The target is a bacterial protein containing an extradiol ring-cleavage dioxygenase LigAB LigA subunit domain, and the sequence used may be just one domain of it. Its site is largely helical, with adjoining loops, and mixes hydrophobic side chains with charged ones. The binder is an antibody Fv.

Target sequence: MAKSLADFLEELDSNAELKEAYLKNPVATAEKYGLANDDVALIKNKDWDAVQKQFENLGSDPKVHSY

Starting Fv: VH: QVQLVQSGAEVKKPGASVKVSCKASGYTFTDYFMNWVRQAPRQGLEWMGMIDPDDGTTRYAQKFKDRVTMTRDTSTSTVYMELSSLRSEDTAVYYCARALGPNSYDGFDYWGQGTLVTVSS VL: DIVMTQTPLSLSVTPGQPASISCRSSESLLVFSFLQELYWYLHKPGQPPQLLIYLGSKRASGVPDRFSGSGSGTDFTLKISRVEAEDVGVYYCMQDLRLPFTFGGGTKVEIK

Folding the sequences together gives this model.
Amino acid sequence: MAKSLADFLEELDSNAELKEAYLKNPVATAEKYGLANDDVALIKNKDWDAVQKQFENLGSDPKVHSY
Amino acid sequence: QVQLVQSGAEVKKPGASVKVSCKASGYTFTDYFMNWVRQAPRQGLEWMGMIDPDDGTTRYAQKFKDRVTMTRDTSTSTVYMELSSLRSEDTAVYYCARALGPNSYDGFDYWGQGTLVTVSS
Amino acid sequence: DIVMTQTPLSLSVTPGQPASISCRSSESLLVFSFLQELYWYLHKPGQPPQLLIYLGSKRASGVPDRFSGSGSGTDFTLKISRVEAEDVGVYYCMQDLRLPFTFGGGTKVEIK
């Protein structure tokens, strides 16, 4: 089952090892984490507006809004 | 190691086209996006576009979209940039530049030596 | 398009002295509270550009530690702690937050 983009971004904020992996290779890190292909594509294409809109549509807790 | 070797200087008349080649070696050609950047005399750097050499998908800066074509030949590990309807302001050194990481729209770590294209009447 | 503004346009530096170059973007380059989509290149005379700093502050392979990048959001700085003769050239910042990728206007560094 694919993991959520919101959970990935929240863990990036708090997990130094995942953060370092992301800085080295964002796409591979997202794939290994288990994101769905559509969410990996958002990362690959740097579609940050779509990423932010995804959080806004979910009514995210303020602690998850920062990306 | 990683090497990007570009074709030689060109002199063209206004209205012509130019096709610059960039031959890659020392890495897996299809894993890294290739970018094209130019620099006109006494000007800064200007990004023109990029190509994914795996499937040939391209992204062009809007300024060049109607005049630029980027292609690749995987059998020779070579990328091409063709600019049509040339005019004097297209006089520049044209660089190919490899993306920093695999399958990534990131900055550029290796650059070709540059190709001077001169457009004069 | 994201506009990148560099200052100063040129620097003339006594060898061994520090240099500081500023780059300002027209919108924030920060992603995920830690990722700065900002790069620094050096274009030496007679050579292609070379990558110095990626993601705002990380030095590229083989770049001496006298080069450092810092900054946040819209304001970025490249510092050279002790300028050497081999550091002569034009320095450019670049953003890759969104297409088209855009460069600053360049800062020429020379030895006086």

All structures and outcomes here come from computation, not from experiment. Numbering runs sequentially along each chain and follows no antibody scheme. Binder residues are marked heavy or light, and unmarked residues belong to the target.

At the start, light F32 lies against the target's L9, L12, Y22, W48 and Y67, and light F34 against L12, K19 and L23. Heavy D106, light E37 and light D96 form salt bridges with K46, while heavy Y105 runs along K44, N45 and K46. Each candidate is made from the best design so far, called the working design, and compared with it.

The first candidate, heavy N103W + light V31W, is predicted to be unfavorable for binding. Beforehand, heavy N103 grazes V27 and K44, and light V31 rests on W48 and Y67. With both tryptophans, the complex cannot be modelled reliably. Excess bulk is a plausible cause, but neither edit can be singled out, and the pair is dropped.

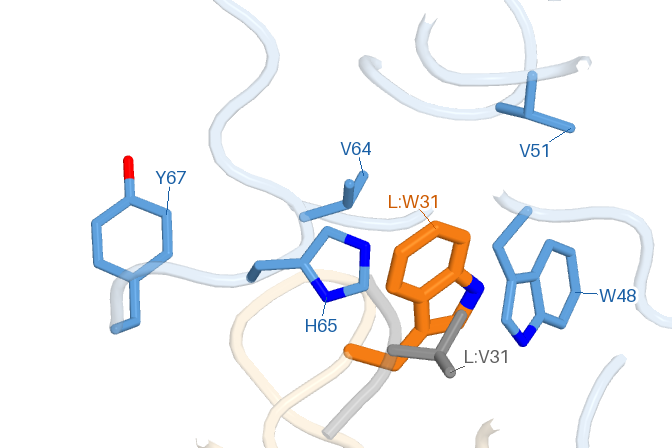
Light V31W near target W48, H65 and Y67, with the old side chain gray, the new one orange and target residues blue. Dashes in these pictures mark polar contacts in a single prediction; some don't hold up in repeat predictions, and the text doesn't count them.

Under light L55Y, the interface is expected to become neither stronger nor weaker. Leucine and tyrosine both lean on L23, so the ring finds no new partner. Elsewhere, light L97 gains contact with H65 and heavy Y105 loses its hydrogen bond to N45. Leucine stays.

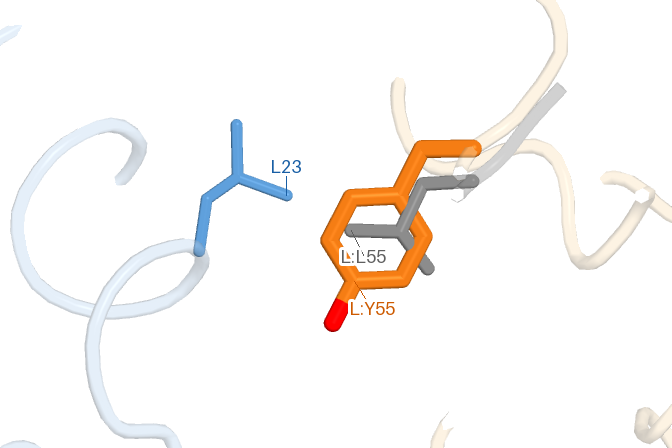
Light L55Y beside target L23.

When it comes to heavy F33D, predicted binding stays about where it was. The phenylalanine lies against K44, whereas aspartate makes no lasting contact despite its complementary charge. Nearby contacts rearrange, including a new backbone hydrogen bond from heavy S104 to K46, which may offset the loss. The edit is not kept.

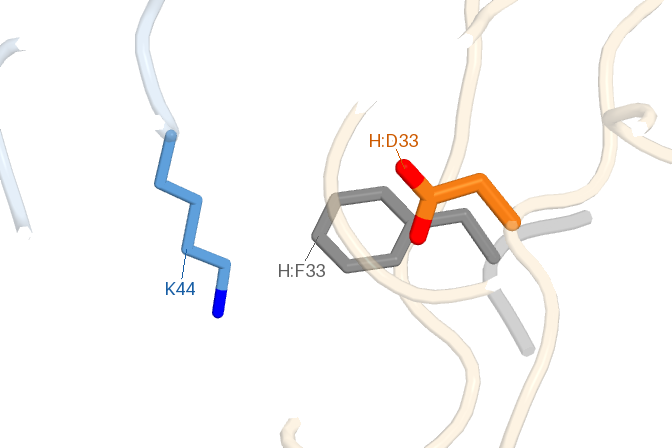
Heavy F33D beside target K44.

For heavy S104V + light K58Y, the computed effect on binding is favorable. In CDR-H3, valine settles against K44 where serine had no stable partner, and heavy Y105 trades its hydrogen bond to N45 for one between its backbone and that of K44. The light-chain tyrosine touches L23, as the lysine did. Added nonpolar contact may help, though the credit cannot be divided. Both edits enter the working design.

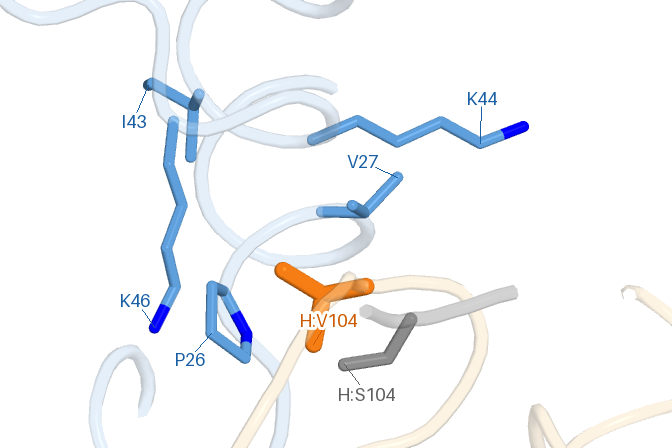
Heavy S104V among target P26, V27, I43, K44 and K46.

With light F32Y, the modelled interface is about as strong as before. The ring keeps its place among L9, L12, Y22 and W48, gaining a hydrogen bond to Y22 and losing touch with V64. The bond may merely repay the cost of taking a hydroxyl out of water. Phenylalanine is retained.

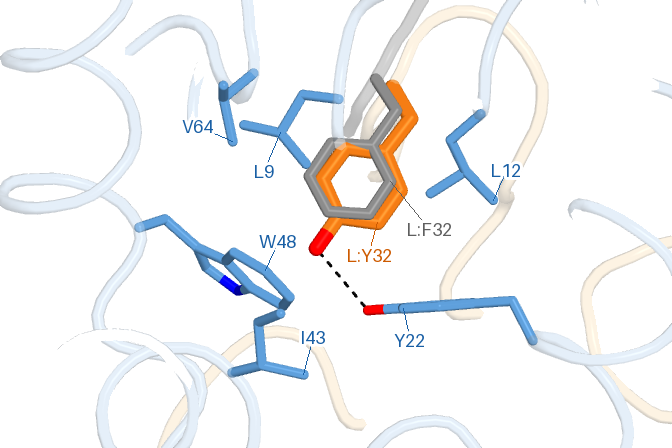
Light F32Y among target L9, L12, Y22 and W48.

As for heavy D106T, predicted binding holds level. The salt bridge to K46 gives way to a glancing contact. Light E37 and light D96 remain available to pair with that lysine, which may make this acid dispensable. The working design is unchanged.

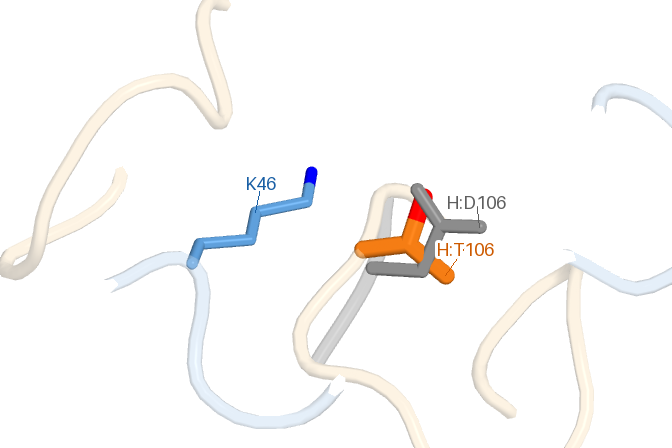
Heavy D106T beside target K46.

Light L30P has an unfavorable predicted effect. Both leucine and proline only brush H65, so the contacts do not explain the result. Proline restricts the backbone and might disturb CDR-L1, the loop carrying light F32 and light F34. The edit is discarded.

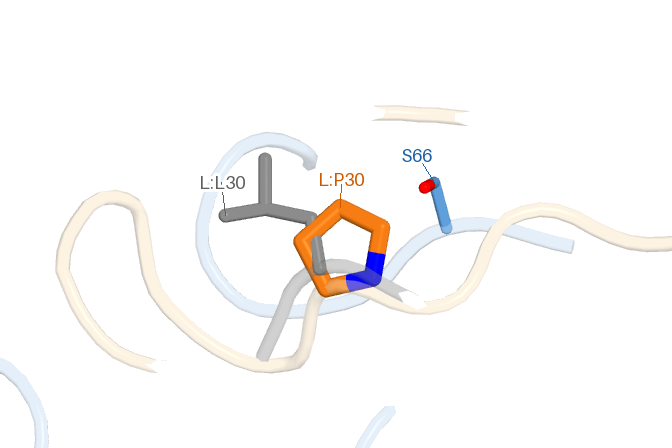
Light L30P near target S66.

Under heavy Y105E, the interface is predicted to keep roughly its strength. Glutamate preserves the main-chain hydrogen bond with K44 and the contact with N45, but loses the backbone hydrogen bond to K46. Meanwhile K44 gains contact with heavy F33 and a salt bridge with heavy D52. The aromatic ring appears unnecessary, but the candidate is not adopted.

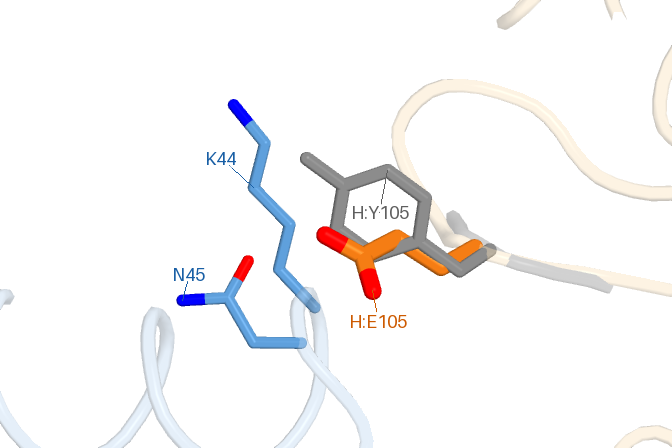
Heavy Y105E beside target K44 and N45.

In the case of heavy P102Q + light F34W, computed binding remains much the same. Glutamine adds a hydrogen bond to N25, which proline already touched, and tryptophan reaches L23 as well as L12 and K19. These extra contacts bring no clear net benefit, and neither edit is carried forward.

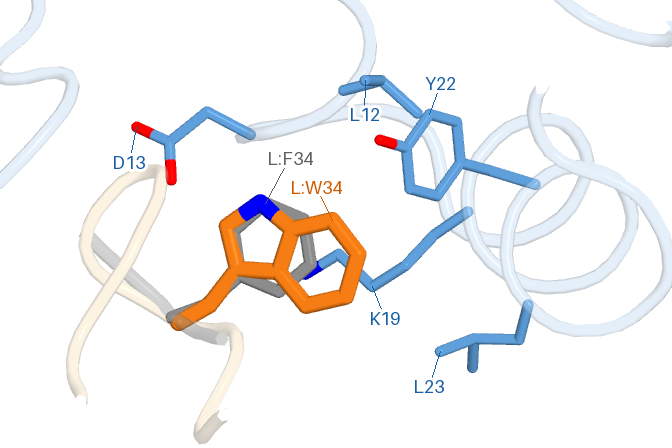
Light F34W among target L12, K19 and L23.

The effect of heavy Y105V is predicted to be favorable. Valine keeps the main-chain bond with K44 and fits against both N45 and K46. Heavy V104 reaches V27, although light D96 loses its backbone hydrogen bond to K46. Heavy F33 and heavy D52 engage K44, but they also did so with glutamate, without a gain. The likelier advantage is a compact, branched side chain that fits here and steadies the loop. This becomes the working design.

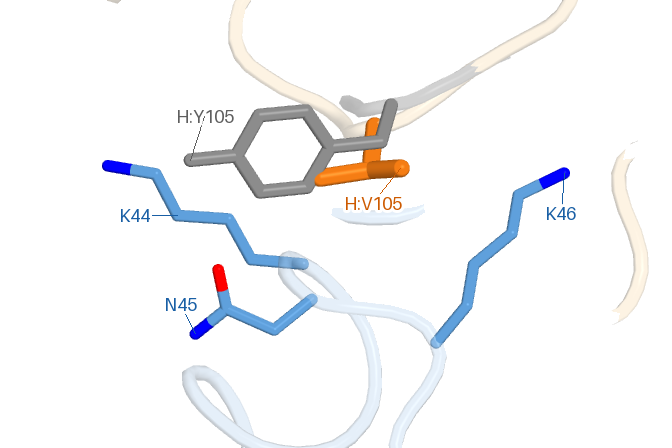
Heavy Y105V beside target K44, N45 and K46.

Under light R98A, the interface is expected to become weaker. The arginine in CDR-L3 forms a salt bridge with D49, while alanine has no persistent contact with the target. Loss of that charge pair is the simplest reading, and arginine stays.

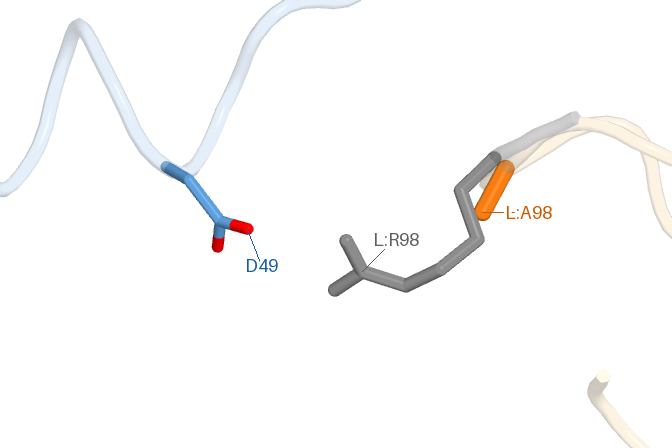
Light R98A near target D49.

With light E37P, predicted binding gets worse. The salt bridge to K46 disappears, and light F32 and light L35 both come away from Y22, although light F34 gains contact with D13. The penalty may reflect both the missing charge and a distorted loop. Glutamate is retained.

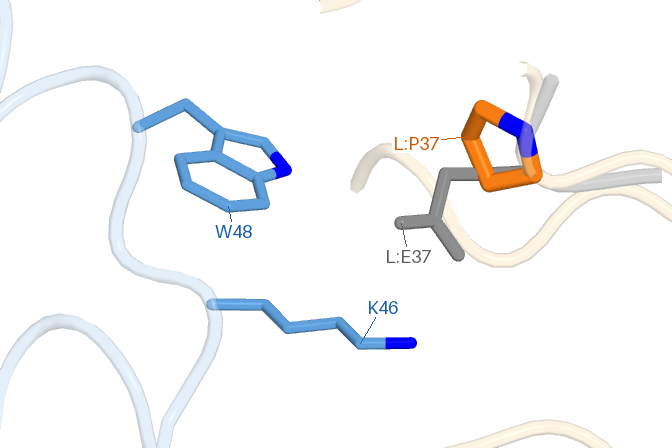
Light E37P near target K46 and W48.

For light F32G, the computed effect is unfavorable. The ring that lay among L9, L12, Y22 and W48 is gone, and glycine only skims D13, V64 and H65. A new backbone hydrogen bond from light S33 to D13 apparently cannot make up for uncovering that hydrophobic patch. The candidate is set aside.

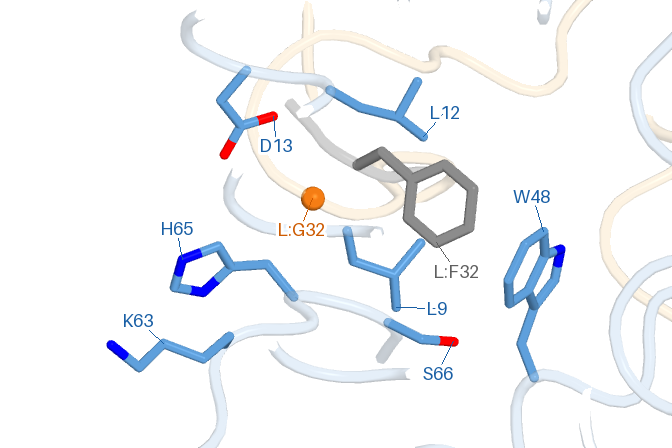
Light F32G among target L9, L12, D13, W48 and H65.

Under heavy G101R, the modelled interface becomes stronger. Glycine made no sustained contact, whereas arginine stretches along K24 and P26 and hydrogen-bonds to the backbone of L23. Backbone hydrogen bonds also appear from light D96 to K46 and from light L97 to W48. A long side chain with a donor at its tip seems to gain enough to outweigh the nearby positive charge of K46. The edit joins the working design.

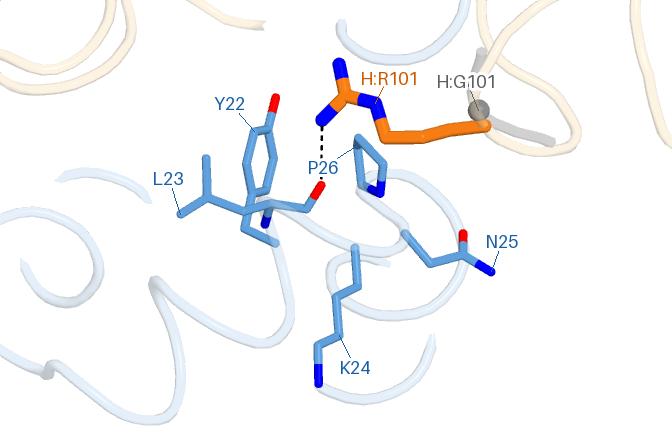
Heavy G101R beside target L23, K24 and P26.

When it comes to heavy N103D + heavy V105P, predicted binding hardly moves. Aspartate touches V27 as asparagine did. Proline, which has no amide hydrogen, loses the main-chain bond with K44 and the contact with N45, but keeps both interactions with K46. Heavy F33 and heavy D52 release K44, and heavy R101 shifts its hydrogen bond to the backbone of Y22. The contacts leave unclear why these losses cost so little. Neither edit is kept.

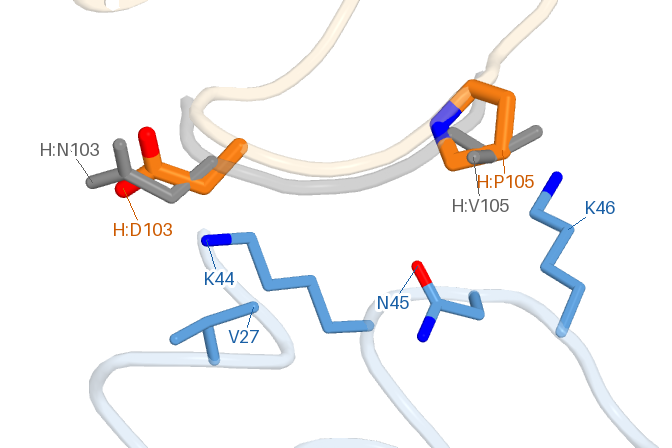
Heavy N103D + heavy V105P with target V27, K44, N45 and K46.

Light E37K + light L97F is predicted to be highly unfavorable for binding. Lysine puts a positive charge beside K46 where there was a salt bridge, while phenylalanine preserves the leucine's packing and backbone hydrogen bond with W48. Charge reversal is therefore the more likely cause, though it is not tested alone. The pair is rejected.

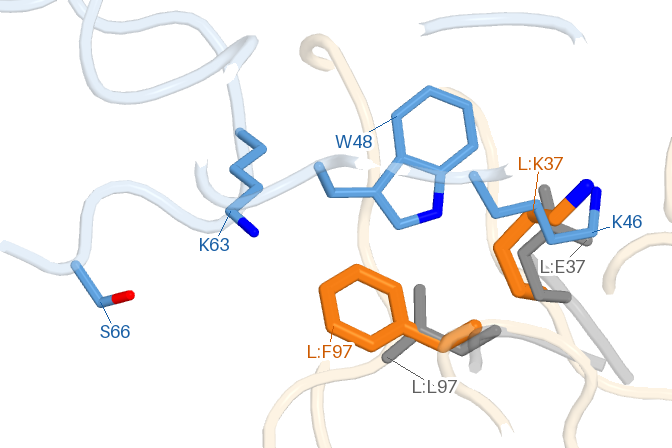
Light E37K + light L97F with target K46, W48, K63 and S66.

Under light S28D + light D96R, the interface is expected to become much weaker. Aspartate loosens the contact that serine made with S66. Arginine replaces an acidic partner of K46 with a like charge, and the salt bridges from heavy D106 and light E37 vanish too, as does the hydrogen bond from light L97 to W48. Disruption around K46 probably dominates, although light S28D may contribute. The working design stands.

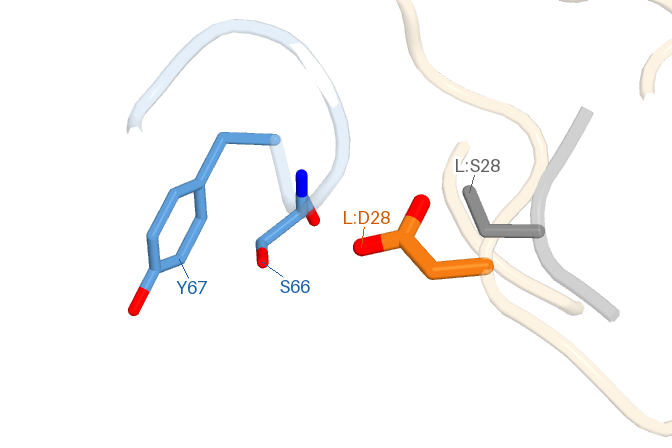
Light S28D beside target S66 and Y67.

As for heavy F33Y, computed binding stays about where it was. Either ring rests on K44, and the hydroxyl picks up no new interaction. The edit is not adopted.

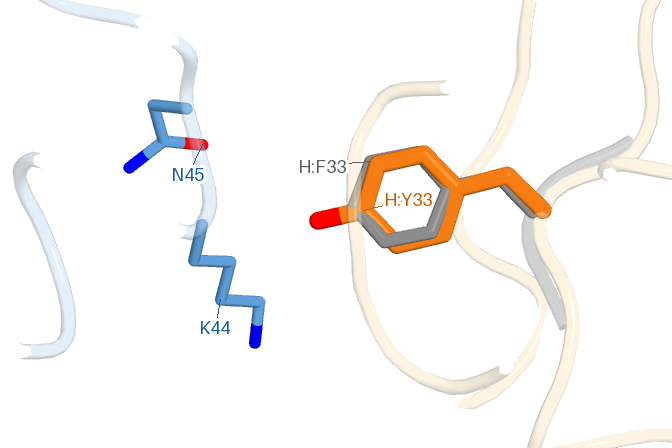
Heavy F33Y beside target K44 and N45.

The best design overall carries heavy G101R + heavy S104V + heavy Y105V + light K58Y. It is predicted to bind far better than the starting Fv, with moderate confidence in the modelled interface.

Final Fv: VH: QVQLVQSGAEVKKPGASVKVSCKASGYTFTDYFMNWVRQAPRQGLEWMGMIDPDDGTTRYAQKFKDRVTMTRDTSTSTVYMELSSLRSEDTAVYYCARALRPNVVDGFDYWGQGTLVTVSS VL: DIVMTQTPLSLSVTPGQPASISCRSSESLLVFSFLQELYWYLHKPGQPPQLLIYLGSYRASGVPDRFSGSGSGTDFTLKISRVEAEDVGVYYCMQDLRLPFTFGGGTKVEIK

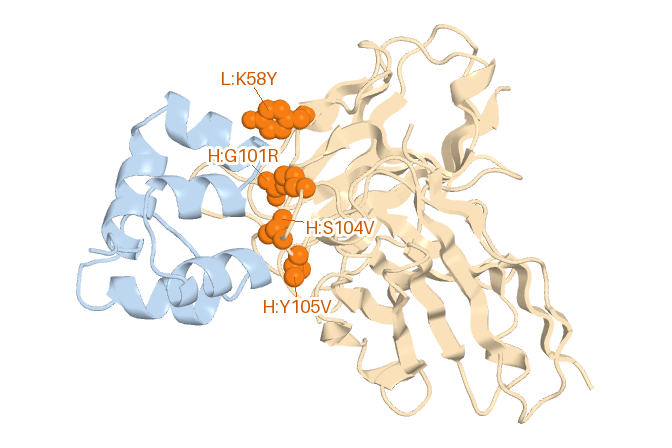
The whole final complex, with the target pale blue, the binder pale orange and the side chains that differ from the start as orange spheres.

Against this target, the predictions favor acidic partners for K46 and an aromatic ring on the patch formed by L9, L12, Y22 and W48. Light E37 and light D96 appear to be the acids to preserve, while heavy D106 can give way to threonine. The ring belongs at light position 32, where phenylalanine and tyrosine serve about equally. Arginine is preferred to alanine at light position 98, although its modelled partner varies and is H65 in the final complex.

In CDR-H3, the predictions favor arginine at heavy position 101, reaching the stretch from L23 to P26, and valine at heavy position 105, lying along K44 to K46. Heavy V104 and light Y58 are supported as a pair. Enlarging a side chain that already makes contact, or adding a hydroxyl to it, generally offers little. The changes to avoid are positive charges in place of the light-chain acids around K46, removal of the light F32 ring, proline at light positions 30 or 37, and paired tryptophans at heavy position 103 and light position 31.